Designing a nanobody against RepA

This site on RepA, a replication protein from Escherichia coli, poses a problem of mixed chemistry. Its helices present aromatic and aliphatic side chains beside acidic and basic ones, so a binder must cover greasy surface without stranding charges.

Target: MDMRVLRLIKRSPMALDIYCWATYRVSYLKRGTIIPWLGLMEQMGSNYSDVRDFRRRFNDGLEKVQRAWPGLDATPTDKGLLIKPGAPQVPRRKKYRTEGY

Starting nanobody: QVQLQESGGGLVQPGGSLTLSCAASGYTSRIAMMGWFRQAPGKENEGVAAILLRSGFKTYADSVKGRFTISRDNAKDTVYLRMNSLKPEDTAIYYCASLGLLESEDILEWYWGQGTQVTVSS

In silico complex, binder last:
């Protein structure tokens, strides 16, 4: 993983939150789904009073996350965030019990 | 850098309840997320529930929504998973996991507990 992209996520609290959330969401996602913007704002953005402001900040954060995680299949739409199944970024060490490499 | 210790697993009848806990120790100041995965025999590892420590945002797998509640002790680096209305399909080894930044390196790292067995038998 590119260290410069990881530093970009680290400096953006929203991007870090999106990255962490997406690692779990993708791990159990069975099919593409749209998560409404108001639902995301209720879950991630308690300090926002305007869904348009939240959406803008979320999209900026998501762009940073996708630089670090190109396989994250998440697309903003007018209705919400379309997120689809993909290879998880995350827990190889326990799930697969890799040996020798 | 971070050690995770799960506790609270056991044997319970269907419809019963258990609460798992996970205490984080070591370099915990930069943990961003803590949560739970589970693995049943012959099955893929599955995310169960997680909490983002900065925002308090919680996420749950569809299979456990309404039955499981993740929570955090405000004063400690400990998270809990309260599991109600347990079903035989909840039988698995439950692993605590954390994601955080190493202080001396700009690297996100996953840390894993040893796992605690939950068995729901009819």
């Amino acid at each position: 993983m590119d260290m410069r992209v990881l530093r970009l996520i680290k400096r953006s609290p929203m991007a870090l939150d999106i990255y962490c959330w997406a690692t779990y969401r993708v791990s159990y996602l069975k099919r593409g789904t749209i998560i409404p913007w108001l639902g995301l704002m209720e879950q991630m953005g308690s300090n926002y009073s305007d869904v348009r402001d939240f959406r803008r900040r979320f999209n900026d954060g998501l762009e940073k996350v996708q630089r670090a995680w190109p396989g994250l299949d998440a697309t903003p739409t007018d209705k919400g965030l379309l997120i689809k199944p993909g290879a998880p970024q995350v827990p190889r060490r326990k799930k697969y019990r890799t040996e020798g490499y | 850098q971070v050690q995770l210790q799960e506790s609270g697993g056991g044997l319970v009848q269907p419809g019963g309840s258990l609460t798992l806990s996970c205490a984080a120790s070591g370099y915990t100041s930069r943990i961003a997320m803590m949560g739970w995965f589970r693995q049943a025999p012959g099955k893929e590892n599955e995310g169960v529930a997680a909490i983002l420590l900065r925002s308090g945002f919680k996420t749950y797998a569809d299979s456990v929504k309404g039955r499981f509640t993740i929570s955090r002790d405000n004063a400690k680096d400990t998270v809990y998973l309260r599991m109600n209305s347990l079903k035989p399909e909840d039988t698995a080894i439950y692993y605590c996991a954390s994601l955080g930044l190493l202080e001396s390196e700009d690297i996100l790292e996953w840390y894993w507990g040893q796992g605690t067995q939950v068995t729901v038998s009819s």

The consequences of each swap are inferred from modelling, so all structures and outcomes are computed rather than measured. Numbering is sequential along each chain, not by an antibody scheme. Every swap is in the binder, and each mutant is compared with the template, the best design so far.

1. Q: What does R30Y/T59K/L101R do? Binder Arg30 has no steady contact, Thr59 hydrogen-bonds to target Tyr28, and Leu101 rests against target Lys10.
A: The predicted effect is negative, and the template stays. The model cannot place this mutant reliably. An arginine beside target Lys10 may be repelled, but no swap is isolated.

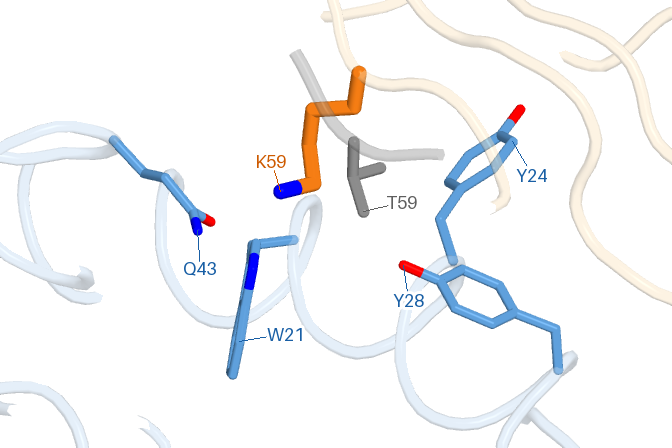
T59K with target Trp21, Tyr24, Tyr28 and Gln43, showing the old side chain in gray, the new in orange and the target's residues in blue. Dashes in these pictures mark polar contacts in a single prediction; the description keeps to bonds found in a majority of the models.

2. Q: How does F57Y/T59R/L108R fare? Binder Phe57 contacts target Trp21, Gln43 and Met44, Thr59 bonds to target Tyr28, and Leu108 lies against target Leu6, Leu16 and Tyr19.
A: The template stands, as the predicted effect is negative. No dependable pose emerges. Putting a charge into the greasy patch around binder position 108 is one plausible cost.

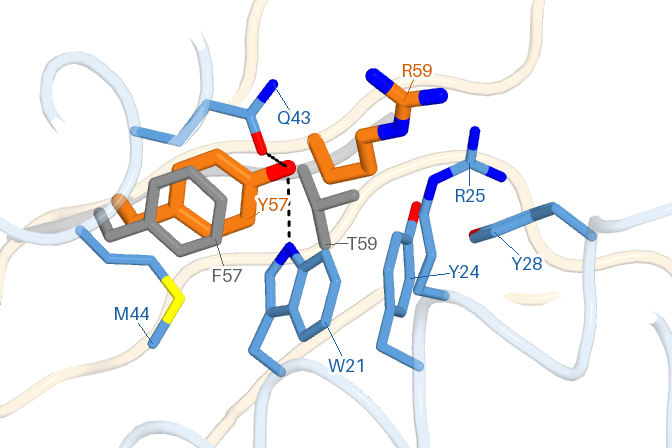
F57Y/T59R with target Trp21, Tyr24, Arg25, Tyr28, Gln43 and Met44.

3. Q: What about L53I/S55L/D106G? Binder Leu53 has no steady partner, Ser55 grazes target Asp17 and Met44, and Asp106 forms salt bridges with target Arg7 and Lys10.
A: The predicted effect is roughly neutral, so the template is kept. The pose is uncertain, leaving open whether the swaps offset one another or matter little.

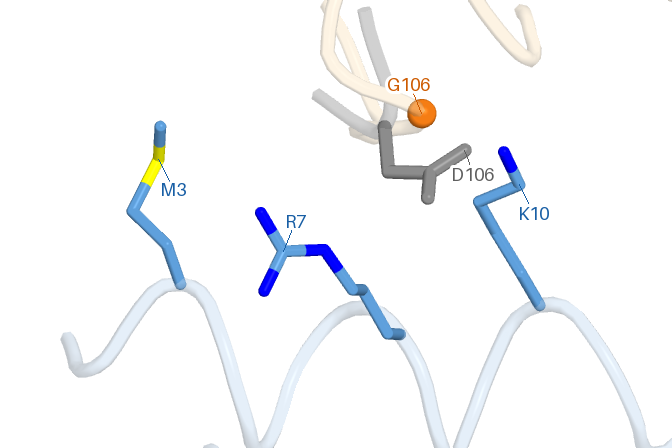
D106G with target Met3, Arg7 and Lys10.

4. Q: What follows from S55I/L108F? Binder Ser55 only brushes target Asp17 and Met44, while Leu108 contacts target Leu6, Leu16 and Tyr19.
A: The predicted effect is positive, and this mutant becomes the template. Binder Ile55 packs against target Met44, and Phe108 against target Lys10 and Leu16. Binder Trp110 loses target Tyr24 but gains a hydrogen bond to target Tyr19. Larger nonpolar side chains probably cover the site better, though neither swap can be credited alone.

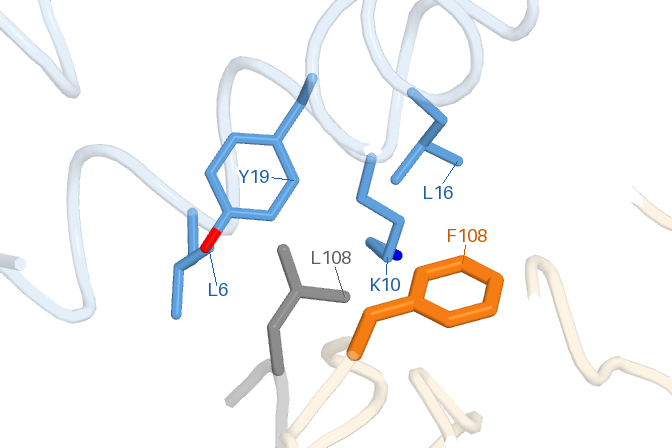
L108F with target Leu6, Lys10, Leu16 and Tyr19.

5. Q: What does D106G do alone? Binder Asp106 now holds target Lys10 through a salt bridge and a backbone hydrogen bond.
A: Its predicted effect is negative, and it is dropped. The mutant has no reliable pose. This template may depend on the charge pair, or on a CDR3 shape that glycine loosens.

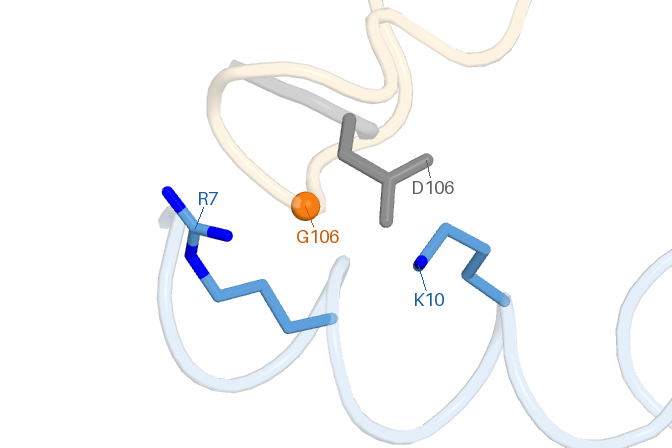
D106G, laid onto the earlier design's pose, with target Arg7 and Lys10.

6. Q: What happens with D106G/E109V? Binder Asp106 pairs with target Lys10, and Glu109 skims target Met3.
A: Again the predicted effect is negative, leaving the template in place. The placement is uncertain, and valine evidently does not make up for the glycine swap.

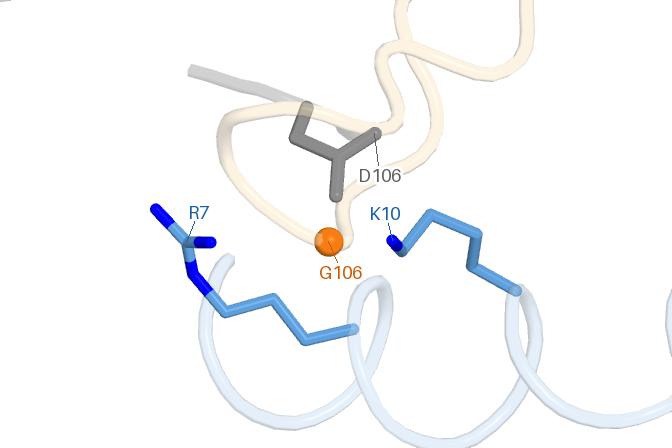
D106G, overlaid on the earlier design's pose, with target Arg7 and Lys10.

7. Q: How does M33W/A50L turn out? Binder Met33 contacts target Cys20 and Tyr24, and Ala50 also meets that tyrosine.
A: The predicted effect is strongly negative, and both swaps are discarded. No trustworthy pose is found. Enlarging both side chains may leave too little room for target Tyr24.

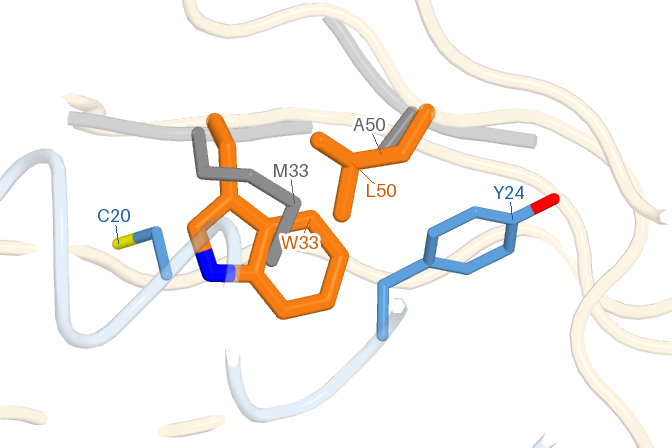
M33W/A50L with target Cys20 and Tyr24.

8. Q: What does R54K/E109G bring? Binder Arg54 leans on target Pro13 and forms a salt bridge with target Asp17, while Glu109 grazes target Met3.
A: A large negative effect is predicted, so the template holds. The pose is unresolved. Lysine keeps the charge but may not reproduce arginine's reach and bonding geometry, and glycine may slacken CDR3.

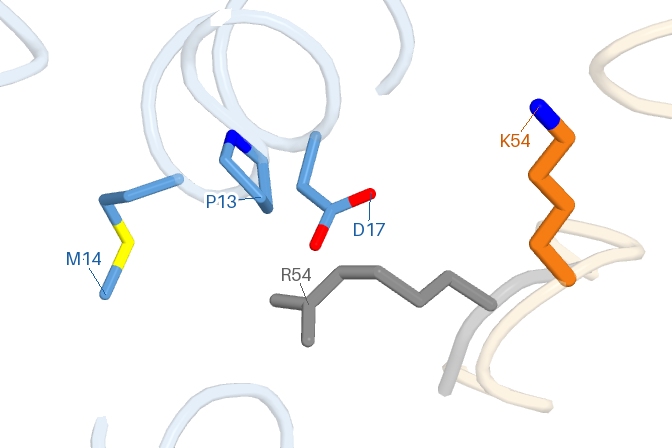
R54K with target Pro13, Met14 and Asp17.

9. Q: What comes of M33L/E109V? Binder Met33 lies against target Cys20 and Tyr24, and Glu109 makes only glancing contact with target Met3.
A: This mutant becomes the template, with a positive predicted effect. Binder Leu33 keeps both partners, Val109 has no steady contact, and Leu101 gains contact with target Lys10. Leucine may fill the same space with less flexibility, but the swaps' contributions are not separated.

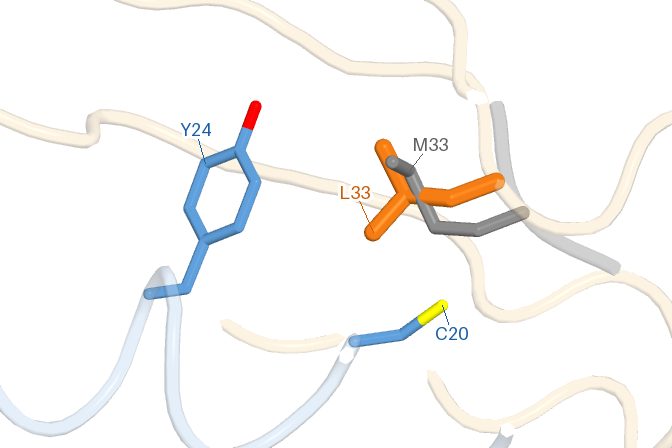
M33L with target Cys20 and Tyr24.

10. Q: What does L99K do? Binder Leu99 packs against target Tyr19.
A: The predicted effect is negative, and leucine stays. Binder Lys99 touches target Tyr19 and Thr23, but the pose shifts. Despite new backbone bonds to target Tyr24, the binder loses contacts from Ala32 to target Leu16, Leu33 to target Cys20 and Trp110 to target Tyr19. A charge probably suits this largely nonpolar spot poorly.

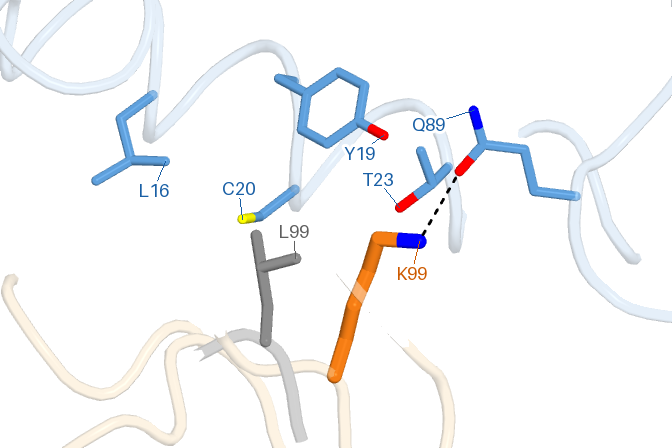
L99K with target Leu16, Tyr19, Cys20, Thr23 and Gln89.

11. Q: How does R54G/F108Y compare? Binder Arg54 contacts target Pro13 and pairs with target Asp17, and Phe108 meets target Lys10 and Leu16.
A: Neither swap is kept, because the predicted effect is negative. In a shifted pose, binder Tyr108 retains those partners, while Gly54 has none. Losing the salt bridge is a likely cost, although the added hydroxyl may also matter.

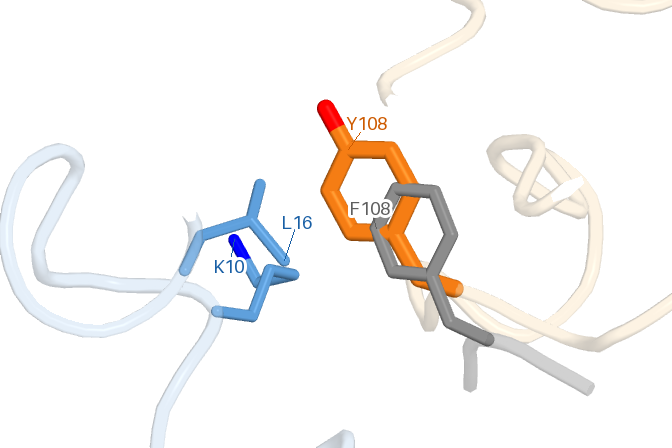
F108Y with target Lys10 and Leu16.

12. Q: What results from A32Q/F57M/D106G? Binder Ala32 touches target Leu16, Phe57 touches target Gln43, and Asp106 forms a salt bridge with target Lys10.
A: The predicted effect is positive, and the whole set enters the template. Binder Gln32 reaches target Leu16 and Cys20, Met57 spans target Trp21, Gln43 and Met44, and Gly106 skims target Met1, Met3 and Leu6. The pose shifts, and the backbone of binder Val48 and Ala49 bonds to target Tyr24. D106G was unfavorable alone on an earlier template, so the new packing may compensate for it or make the salt bridge dispensable.

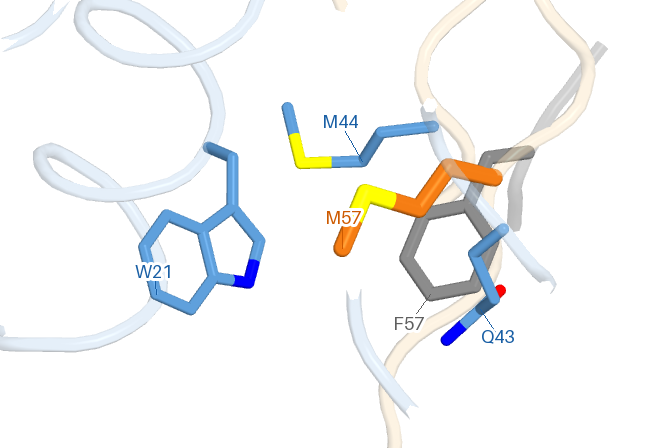
F57M with target Trp21, Gln43 and Met44.

13. Q: What does G26A/L52R do? Binder Gly26 has no steady contact, and Leu52 rests against target Asp17.
A: A negative effect is predicted, and the template is unchanged. Binder Ala26 still has no partner, while Arg52 pairs with target Asp17 and touches target Leu16 and Cys20. The pose shifts, separating binder Ala61 from target Tyr28 and binder Phe108 from target Cys20. The new salt bridge may not repay the disturbed packing.

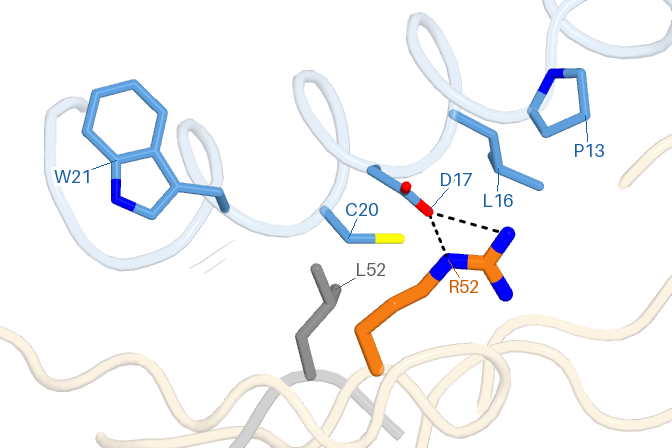
L52R with target Pro13, Leu16, Asp17, Cys20 and Trp21.

14. Q: What does L53I do alone? Binder Leu53 makes no steady contact with the target.
A: Leucine is retained, since the predicted effect is negative. Isoleucine has no steady partner either, so contacts do not explain the result.

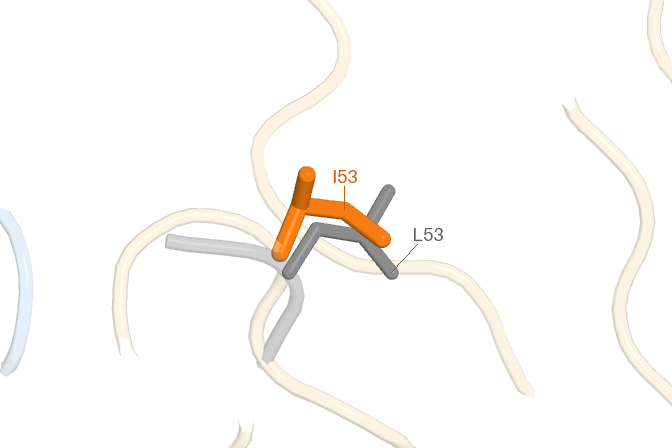
L53I, with no target residue close enough to be drawn.

15. Q: What does R30S do? Binder Arg30 makes no steady contact with the target.
A: The predicted effect is positive, making this mutant the template. Binder Ser30 has no partner either, but binder Glu103 gains contact with target Lys10, and binder Phe108 with target Val90. Any benefit is presumably indirect, perhaps through loop shape or reduced positive charge.

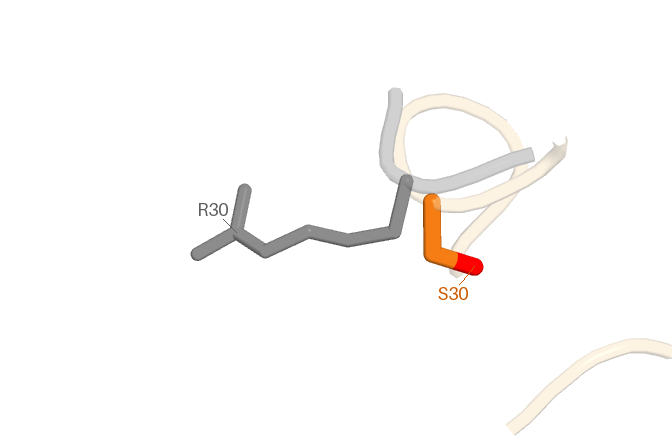
R30S, with no target residue near enough to be drawn.

16. Q: How does L33I/A50D/F108Y fare? Binder Leu33 and Ala50 contact target Tyr24, and Phe108 touches target Met1, Leu16, Tyr19, Cys20 and Val90.
A: The predicted effect is strongly negative, and the template remains. The pose shifts. Binder Ile33 meets target Cys20 and Tyr24, and Asp50 bonds to target Tyr28, but Tyr108 touches only target Lys10 and Leu16. The backbone bond from binder Trp36 to target Tyr24 is lost. Burying an acid beside that tyrosine may be costly, though no swap is isolated.

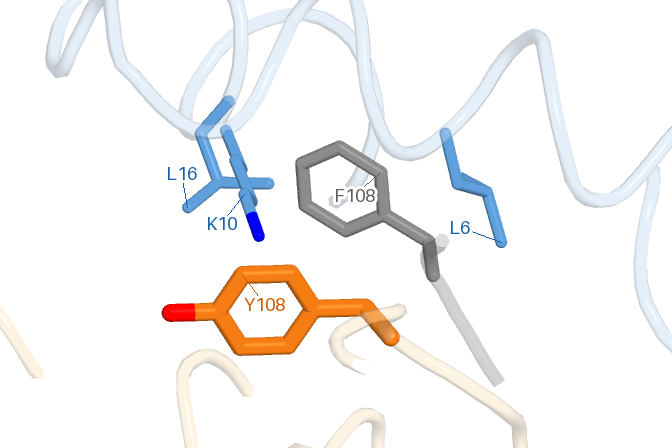
F108Y with target Leu6, Lys10 and Leu16, the old binder laid onto the new pose.

Mutant 15 is the best overall, carrying R30S/A32Q/M33L/S55I/F57M/D106G/L108F/E109V. Its modelled interface is confident, and its predicted improvement over the start is large.

Final nanobody: QVQLQESGGGLVQPGGSLTLSCAASGYTSSIQLMGWFRQAPGKENEGVAAILLRIGMKTYADSVKGRFTISRDNAKDTVYLRMNSLKPEDTAIYYCASLGLLESEGIFVWYWGQGTQVTVSS

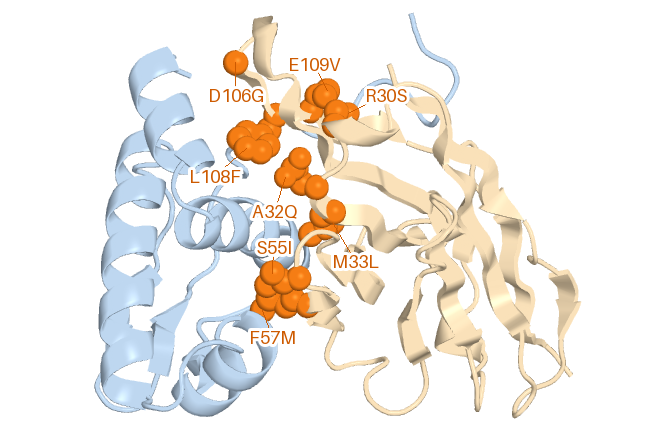
The whole final complex, with the target pale blue, the binder pale orange and side chains that differ from the start as orange spheres.

The predictions favor a close fit around target Tyr24, with binder Leu33, Phe37 and Ala50 packing against it and the backbone at 36, 48 and 49 hydrogen-bonding to it. They favor nonpolar binder side chains at 55 and 57 near target Met44, and Leu99, Phe108 and Trp110 over the surface from target Leu16 to Thr23 and Val90. Charged partners sit alongside this core, with binder Arg54 at target Asp17 and binder Glu103 at target Lys10. Away from the interface, binder Ser30 and Leu53 are preferred.

The predictions argue against lysine at binder position 99. More tentatively, since these swaps came in groups, they discourage added bulk at 33 and 50, an acid at 50, replacing Arg54, polar groups at 108, and positive charges at 52, 59 or 101.